The starting design is a nanobody modelled against Otu1, a putative ubiquitin thioesterase from Schizosaccharomyces pombe. All structures and binding effects here are computed predictions, not measurements.

Target: MSSLRLRLKYENQSAVETVEANATVGSFLDLVAAKFSLPRNSIALKFGFPPQDIPLVNSDVPLSTLVSSGQQILVLKNAATSFSTNEPAKPPIPNAATKPTFPPQTEISNPPAVSHQSKNTSQDPPYVSTPIGDIALRVMPDDNSCLFRALSKPLGFSPYELREIVANQVLSNPDIYSTAILGKPSIEYASWIRKETSWGGYIELSILSSHFGVEICSVDVKTGRVDSYNPQPATGQRTYIVYSGIHYDLAALAAVLWDTDVDVVLFDASDVTITPYVQQLASLLKNMHYYTDTASFSIRCTICGTGLVGEKDATAHALATGHTQFGEY

Starting binder: DVQLVESGGGLVQPGGSLRLSCAASGFTFSHYEVGWFRQAPGKEREFIGAISGGGSYTYYAVSEKGRFTISRDNSKNTLYLQMNSLRPEDTAVYYCAADFGTSYEWRSPTAYDYWGQGTLVTVSS

Folding the sequences together gives this model.
Amino acid sequence: MSSLRLRLKYENQSAVETVEANATVGSFLDLVAAKFSLPRNSIALKFGFPPQDIPLVNSDVPLSTLVSSGQQILVLKNAATSFSTNEPAKPPIPNAATKPTFPPQTEISNPPAVSHQSKNTSQDPPYVSTPIGDIALRVMPDDNSCLFRALSKPLGFSPYELREIVANQVLSNPDIYSTAILGKPSIEYASWIRKETSWGGYIELSILSSHFGVEICSVDVKTGRVDSYNPQPATGQRTYIVYSGIHYDLAALAAVLWDTDVDVVLFDASDVTITPYVQQLASLLKNMHYYTDTASFSIRCTICGTGLVGEKDATAHALATGHTQFGEY
Amino acid sequence: DVQLVESGGGLVQPGGSLRLSCAASGFTFSHYEVGWFRQAPGKEREFIGAISGGGSYTYYAVSEKGRFTISRDNSKNTLYLQMNSLRPEDTAVYYCAADFGTSYEWRSPTAYDYWGQGTLVTVSS
Repeated sequence: MSSLRLRLKYENQSAVETVEANATVGSFLDLVAAKFSLPRNSIALKFGFPPQDIPLVNSDVPLSTLVSSGQQILVLKNAATSFSTNEPAKPPIPNAATKPTFPPQTEISNPPAVSHQSKNTSQDPPYVSTPIGDIALRVMPDDNSCLFRALSKPLGFSPYELREIVANQVLSNPDIYSTAILGKPSIEYASWIRKETSWGGYIELSILSSHFGVEICSVDVKTGRVDSYNPQPATGQRTYIVYSGIHYDLAALAAVLWDTDVDVVLFDASDVTITPYVQQLASLLKNMHYYTDTASFSIRCTICGTGLVGEKDATAHALATGHTQFGEY
Repeated sequence: DVQLVESGGGLVQPGGSLRLSCAASGFTFSHYEVGWFRQAPGKEREFIGAISGGGSYTYYAVSEKGRFTISRDNSKNTLYLQMNSLRPEDTAVYYCAADFGTSYEWRSPTAYDYWGQGTLVTVSS
């Protein structure tokens, strides 16, 4: 890789930085110190899930041997040193606002909003107990960005940024991403995937897997099938998403079921035990009927990927969404 | 620097309406999901709702169904909360917050990387 794109988080501040792939730990530490106005000797850096220390004593080591592009780097100040007052960064929850005057938008923007809000935060998520801990489902909002939302934490970028990465890869490789593969010219596909209303699928998973070097395993709730998107080259890390027919969620090793901040969402790709555990979670979800049966679909909306049964369903879909392009499922 | 500044809080009678604004700067506003929370005295921060970067999707806490409307104007880098049929239990400090995509629990305060200072809304006669 010629560069690393990293999300830096210091208390309530975030920044995305791109560094040269040959940048050293020392040069990166200088960048972080300058970025957040911190004494260099007071900085600790952690990466990954669970957070692991970046060894700072070997400052000549290339950063790329320790972290991968797309990871979040936690920046911490030495606990014995008081927080700098450069930013007043310790308010409790912040205060103050003004009002909008609109009719309710949710009924129009979120038709049957009840289906988007069916999960109750006061209850434990679906999970299975395993010898390594609880493998839990982290449910994404029911919108067309769910694939990108599920991958945001393991890959370290927002859904918008992940869509941009996909779009740029499609444009940079038109011989691979031909009209025959995409169903439309690469320029049109790139414009389409940038829209937050466009569903991602296997093309996006393959691109993101290869871009970040992370194996992405999609576990189908109804069948238990594992579709693996294998990067070239590989970092040796793997993440698991859970596919329910029209929706993607994330599987996480939850140290605390109700505290997603301490989830483990990246696993050693050589650990053969994790996939069966996620398949146990999928089996639980199947028994809960947490899936849409796609086997009866004869057509698919090529705009959002929704599976449909016949002309009546296609007409209803077009009326509900405005999407009028369909192909065989 | 990322800044979120709420405005529009104040005293309002029960049954009244109030519109809150949140002015955003220091980041490309339209790229990120933003949301509203509130905190009554002695209580935890409570999710009100969120809106996607482009404004195509809105999400609301079940308890606020039908009374509150979230919107955004990306040309003005501003997030709004329209509150109708206000009740005394709506008295709280209201916060806007931005989610840079580092968390997937969008209803939790921990999903949001940056916060405004908040605005006080008091509903009483």

Numbering is sequential along each chain, not an antibody scheme. The binder's CDR1 loop sets His31 against target Tyr160 and Glu33 against target Arg149. CDR2 hydrogen-bonds to target Glu196, while CDR3 lodges Tyr104 among target Arg138, Met140, Lys153 and Leu250. Each round makes replacements in the template, the best binder so far.

Problem. Round 1 changes glutamate 33 to aspartate and alanine 111 to glutamate. Glu33 forms a salt bridge with target Arg149; Ala111 has no lasting partner. Is affinity expected to increase?

Solution. No change is expected, so the template stays. In a different pose, Asp33 keeps the bridge. Glu111 hydrogen-bonds to target Thr260 but approaches negative Asp261, so attraction and repulsion may cancel.

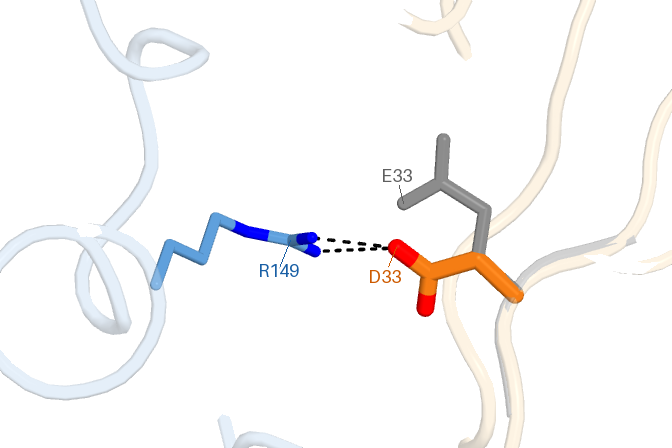
Glutamate 33 (gray) to aspartate (orange) beside target Arg149 (blue), with the old binder overlaid on the new pose. Here and below, any dashes link polar atoms that lie close in one sampled model; the text follows the consensus of the predictions, so the two can differ.

Problem. Round 2 changes glutamate 33 to aspartate, serine 103 to aspartate and tryptophan 106 to tyrosine. The originals respectively pair with target Arg149, graze Thr260 and rest on Pro141. Does predicted binding strengthen?

Solution. No, it stays about the same, and the template stands. The bridge survives, Tyr106 adds a hydrogen bond to target Arg149, and Asp103 makes one to target Thr260. Repulsion from nearby target Asp261 may offset these gains.

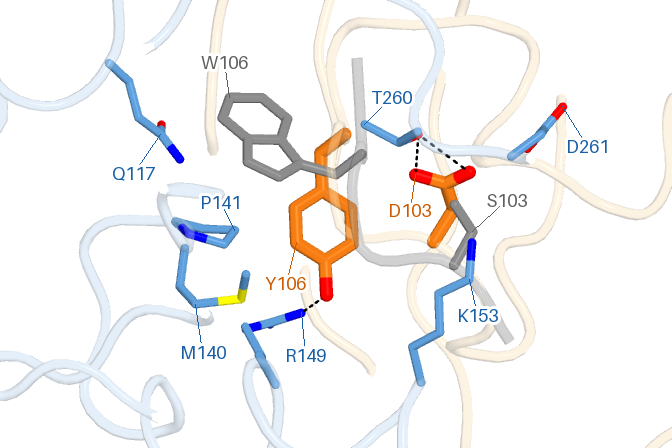
Tryptophan 106 to tyrosine and serine 103 to aspartate, with target Pro141, Arg149, Thr260 and Asp261.

Problem. Round 3 changes glutamate 33 to aspartate, aspartate 99 to tyrosine and tryptophan 106 to tyrosine. Asp99 lacks a stable contact; the others meet target Arg149 and Pro141. What is the predicted effect?

Solution. Neutral, and nothing carries forward. The binder sits differently, keeping both contacts and hydrogen-bonding Tyr106 to target Arg149. Tyr99 only skims the target, probably burying too little to matter.

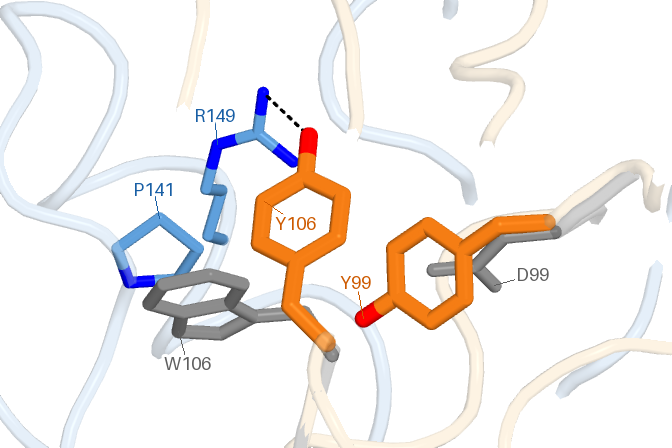
Tryptophan 106 to tyrosine and aspartate 99 to tyrosine, overlaid near target Pro141 and Arg149.

Problem. Round 4 changes glutamate 33 to aspartate, tryptophan 106 to tyrosine and arginine 107 to threonine. The first two touch target Arg149 and Pro141; Arg107 holds nothing consistently. Judge this variant: does predicted binding drop?

Solution. No, it holds steady, as does the template. Asp33 keeps its bridge, Tyr106 lies against target Pro141 and Ser118, and Thr107 makes only glancing contacts. The replacements seem to do much the same work as the originals.

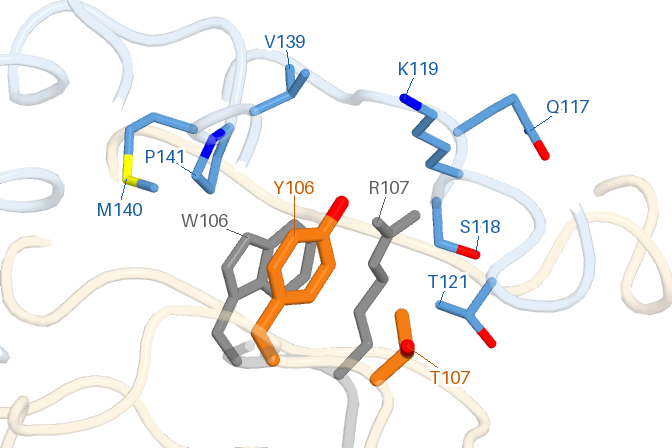
Tryptophan 106 to tyrosine and arginine 107 to threonine, with target Ser118, Lys119 and Pro141.

Problem. Round 5 changes glycine 53 to tyrosine and threonine 110 to arginine. The originals just brush target Glu196 and Asp261, respectively. Is affinity expected to increase?

Solution. Yes, an increase is expected, and this becomes the template. In a new pose, Tyr53 lies against target Tyr160 and Glu196 and hydrogen-bonds to Arg163. Binder Arg110 forms a salt bridge with target Asp261. Added packing and complementary charge plausibly help, though their shares cannot be separated.

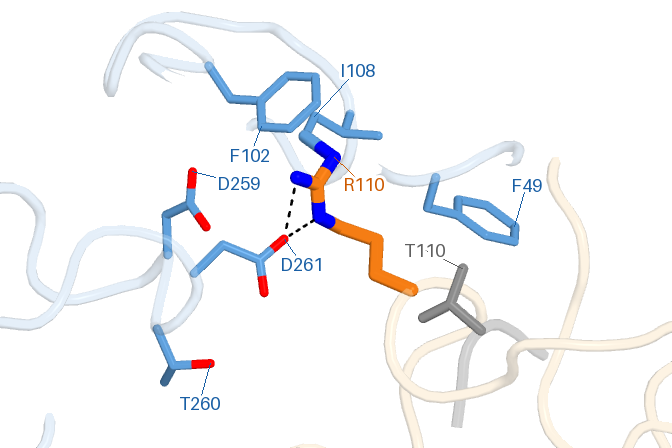
Threonine 110 to arginine, with target Asp259, Thr260 and Asp261.

Problem. Round 6 changes glutamate 33 to aspartate and tryptophan 106 to phenylalanine, at the contacts with target Arg149 and Pro141. Does modelled binding strengthen?

Solution. No, it is about level, and the template remains. Both contacts persist, suggesting that a shorter acid and a smaller ring suffice.

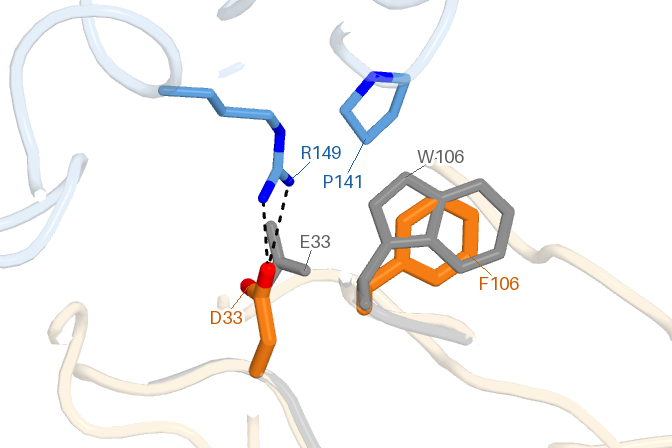
Tryptophan 106 to phenylalanine and glutamate 33 to aspartate, overlaid beside target Pro141 and Arg149.

Problem. Round 7 changes glycine 101 to serine. Gly101 lightly touches target Ser158. What is the computed effect on binding?

Solution. Neutral, so glycine stays. Ser101 merely grazes target Asn12 and Lys90. As the pose shifts, binder Glu44 gains a salt bridge to target Lys99 while binder Tyr57 loses its hydrogen bond to target Asn144, perhaps an even trade.

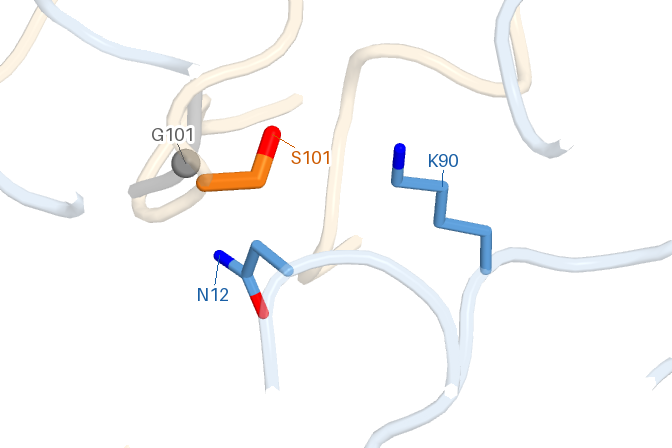
Glycine 101 to serine, overlaid near target Asn12 and Lys90.

Problem. Round 8 changes tyrosine 57 to asparagine and tryptophan 106 to valine. Tyr57 covers target Asp143, Glu196 and Thr197 and hydrogen-bonds to the Asn144 backbone; binder Trp106 covers target Pro141. Does predicted binding drop?

Solution. Yes, it drops, and the template is kept. Asn57 retains only target Asp143, and Val106 leaves target Pro141, scarcely reaching Arg149. Lost aromatic packing is the likely cost, at either position or both.

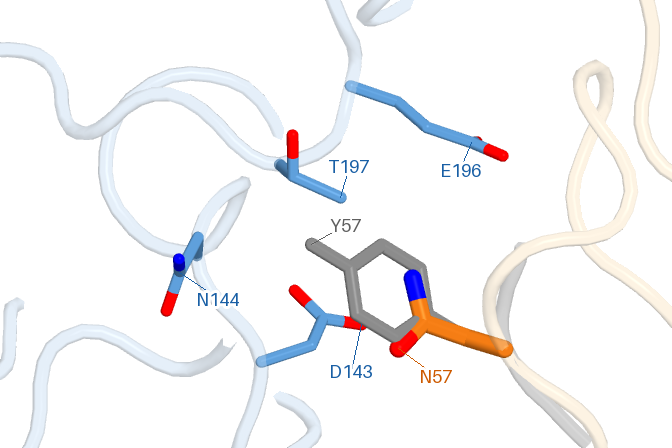
Tyrosine 57 to asparagine, with target Asp143, Asn144, Glu196 and Thr197.

Problem. Round 9 changes glutamate 33 to tyrosine, tyrosine 53 to glycine and arginine 110 to threonine. Glu33 and Arg110 pair with target Arg149 and Asp261; Tyr53 engages target Tyr160, Arg163 and Glu196. Is affinity expected to increase?

Solution. No, a large decrease is expected, and the template stands. Tyr33 hydrogen-bonds to target Asp143, Gly53 hardly reaches target Glu196, and Thr110 loses steady contact. Removing two salt bridges and the Tyr53 packing probably explains the fall, even though binder Asp99 now pairs with target Arg149.

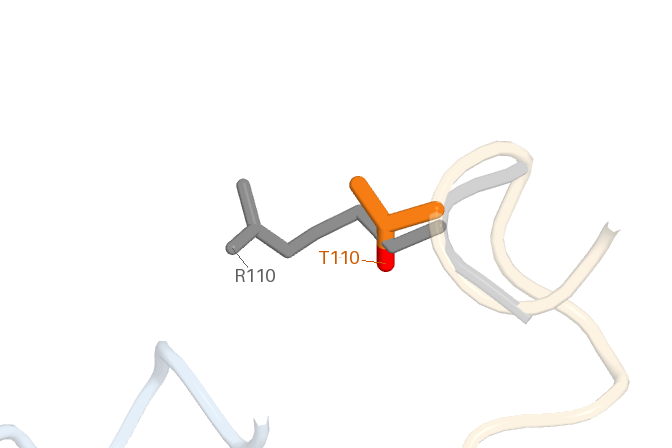
Arginine 110 to threonine, overlaid, with no target residue near enough to draw.

Problem. Round 10 changes glutamate 33 to aspartate, alanine 98 to lysine and tryptophan 106 to phenylalanine. Ala98 has no regular partner; the others meet target Arg149 and Pro141. Does predicted binding strengthen?

Solution. Yes, it strengthens, and all three enter the template. Both contacts remain, and binder Tyr57 and Tyr59 gain packing against target Asn144 and Asp143. Only Lys98 distinguishes this from round 6, yet it makes no stable target contact, so it may act indirectly through loop shape.

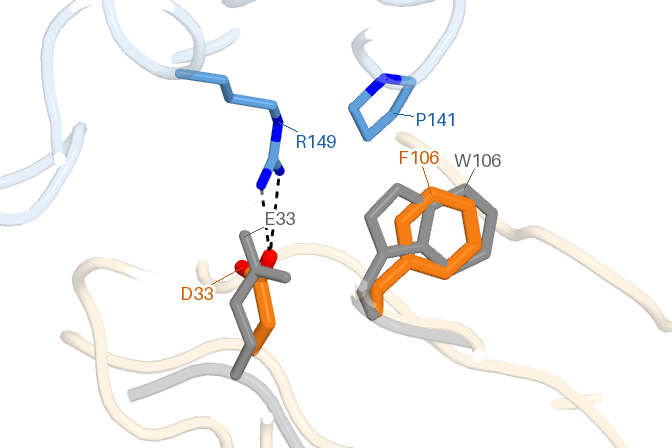
Tryptophan 106 to phenylalanine and glutamate 33 to aspartate, with target Pro141 and Arg149.

Problem. Round 11 changes valine 62 to aspartate and glutamate 64 to valine in the framework, and phenylalanine 100 to arginine in CDR3. None of the originals consistently touches the target. What is the predicted effect?

Solution. Neutral, leaving the template unchanged. The new side chains find no lasting partners either, which may be why.

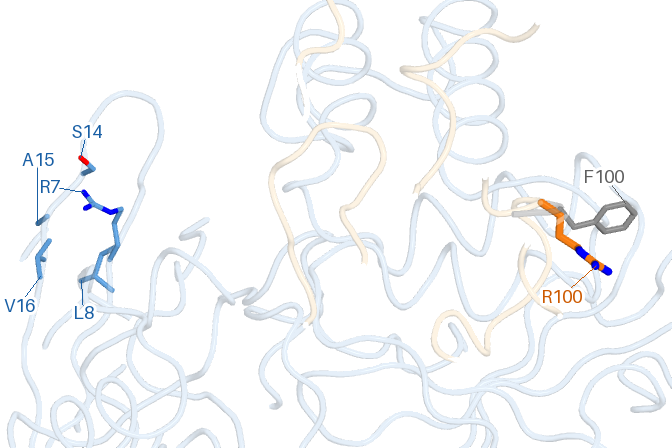
Phenylalanine 100 to arginine, with target Arg7, Leu8 and Ser14.

Problem. Round 12 changes valine 62 to aspartate, glutamate 64 to valine, phenylalanine 100 to arginine and phenylalanine 106 to tryptophan. Of the originals, only Phe106 has a steady partner, target Pro141. Judge this variant: does computed binding drop?

Solution. No, it climbs, and all four join the template. Trp106 still rests on target Pro141, but the pose shifts and Arg100 pairs with target Asp261. Tryptophan is the sole difference from round 11, although it shows no advantage in round 6, so its benefit probably depends on the accompanying replacements.

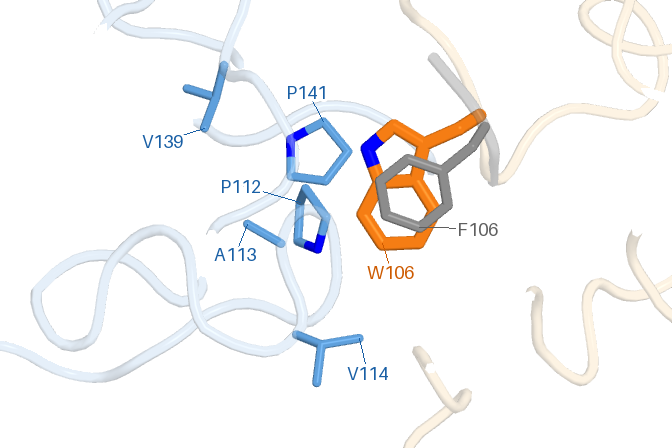
Phenylalanine 106 to tryptophan, overlaid near target Val139 and Pro141.

Problem. Round 13 changes tyrosine 114 to threonine, at a CDR3 position without persistent target contact. Is affinity expected to increase?

Solution. No change is expected, and tyrosine stays. Thr114 is equally unengaged, suggesting that this position contributes little.

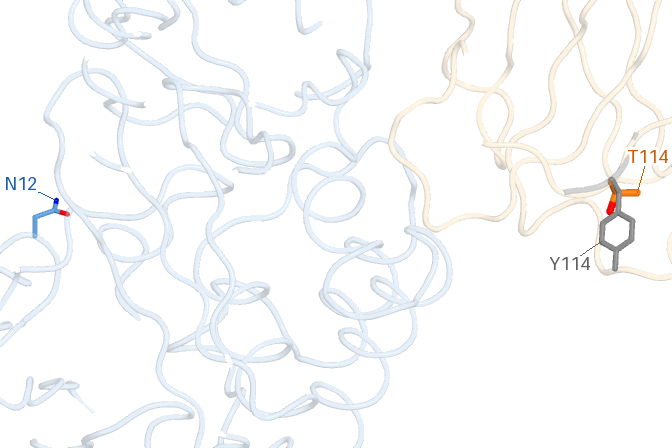
Tyrosine 114 to threonine, with target Asn12.

Problem. Round 14 changes tyrosine 57 to asparagine, tyrosine 104 to tryptophan and arginine 107 to isoleucine. Tyr57 spans target Asp143, Asn144, Glu196 and Thr197. Tyr104 sits against the target's Met140 patch and hydrogen-bonds to its Asp263, while Arg107 has no firm partner. Does predicted binding strengthen?

Solution. No, it weakens, and the template holds. Asn57 keeps only target Asp143, Trp104 retains most packing but loses target Asp263, and Ile107 meets target Gln105. Binder Tyr59 also leaves target Pro141 and Asp143. Both Asn57 variants fare worse, which casts suspicion on that replacement without isolating it.

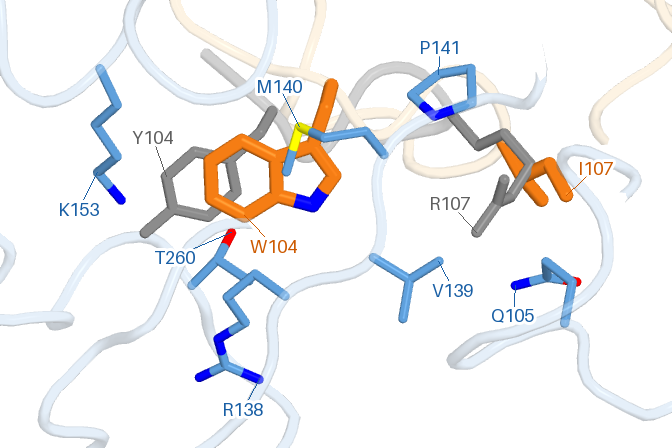
Tyrosine 104 to tryptophan and arginine 107 to isoleucine, with target Gln105, Arg138, Met140 and Lys153.

Problem. Round 15 changes aspartate 33 to glutamate and tryptophan 106 to phenylalanine, opposite their target partners Arg149 and Pro141. What is the modelled effect?

Solution. Neutral, so the template is retained. The salt bridge and ring packing both survive, probably because each position keeps its chemical character.

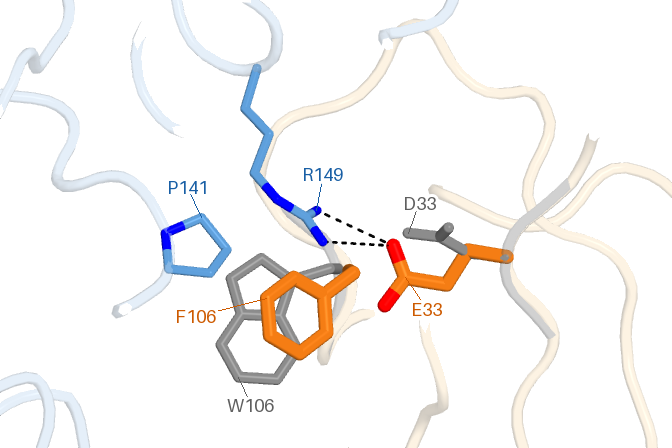
Tryptophan 106 to phenylalanine and aspartate 33 to glutamate, overlaid beside target Pro141 and Arg149.

The best design overall comes from round 12 and is predicted to bind far better than the start, with a confidently modelled interface. It carries Asp33, Tyr53, Asp62, Val64, Lys98, Arg100 and Arg110.

Final binder: DVQLVESGGGLVQPGGSLRLSCAASGFTFSHYDVGWFRQAPGKEREFIGAISYGGSYTYYADSVKGRFTISRDNSKNTLYLQMNSLRPEDTAVYYCAKDRGTSYEWRSPRAYDYWGQGTLVTVSS

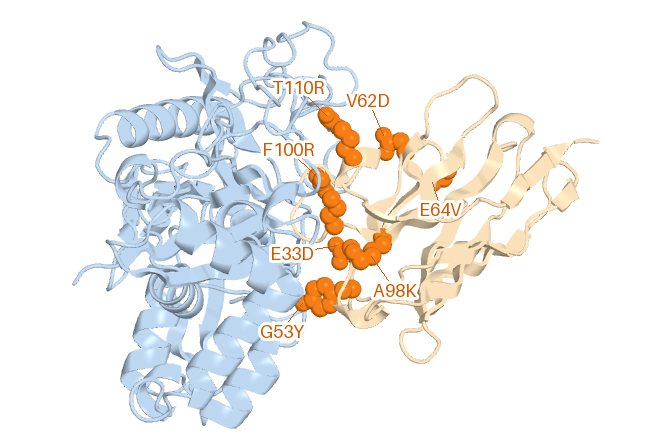
The final complex, with the target pale blue, the binder pale orange and side chains that differ from the start as orange spheres.

What does this target want? The predictions favor an acid of either length at binder position 33, facing target Arg149, and an aromatic ring at 106, over target Pro141. They favor binder tyrosines that both pack and hydrogen-bond: Tyr53 by target Tyr160 and Arg163, Tyr57 and Tyr59 around target Asp143, and Tyr104 reaching target Asp263. The small CDR2 residues keep hydrogen bonds around target Glu196.

Positive charge appears to suit the target's acidic loop, where binder Arg100 ends up paired with target Asp261 and binder Arg110 with target Asp259. Binder Lys98 seems to help indirectly. Variants placing acids near that loop bring no predicted gain. The combinations to avoid are those that strip the rings from binder positions 53, 57 or 106, or give up the charges at 33 and 110.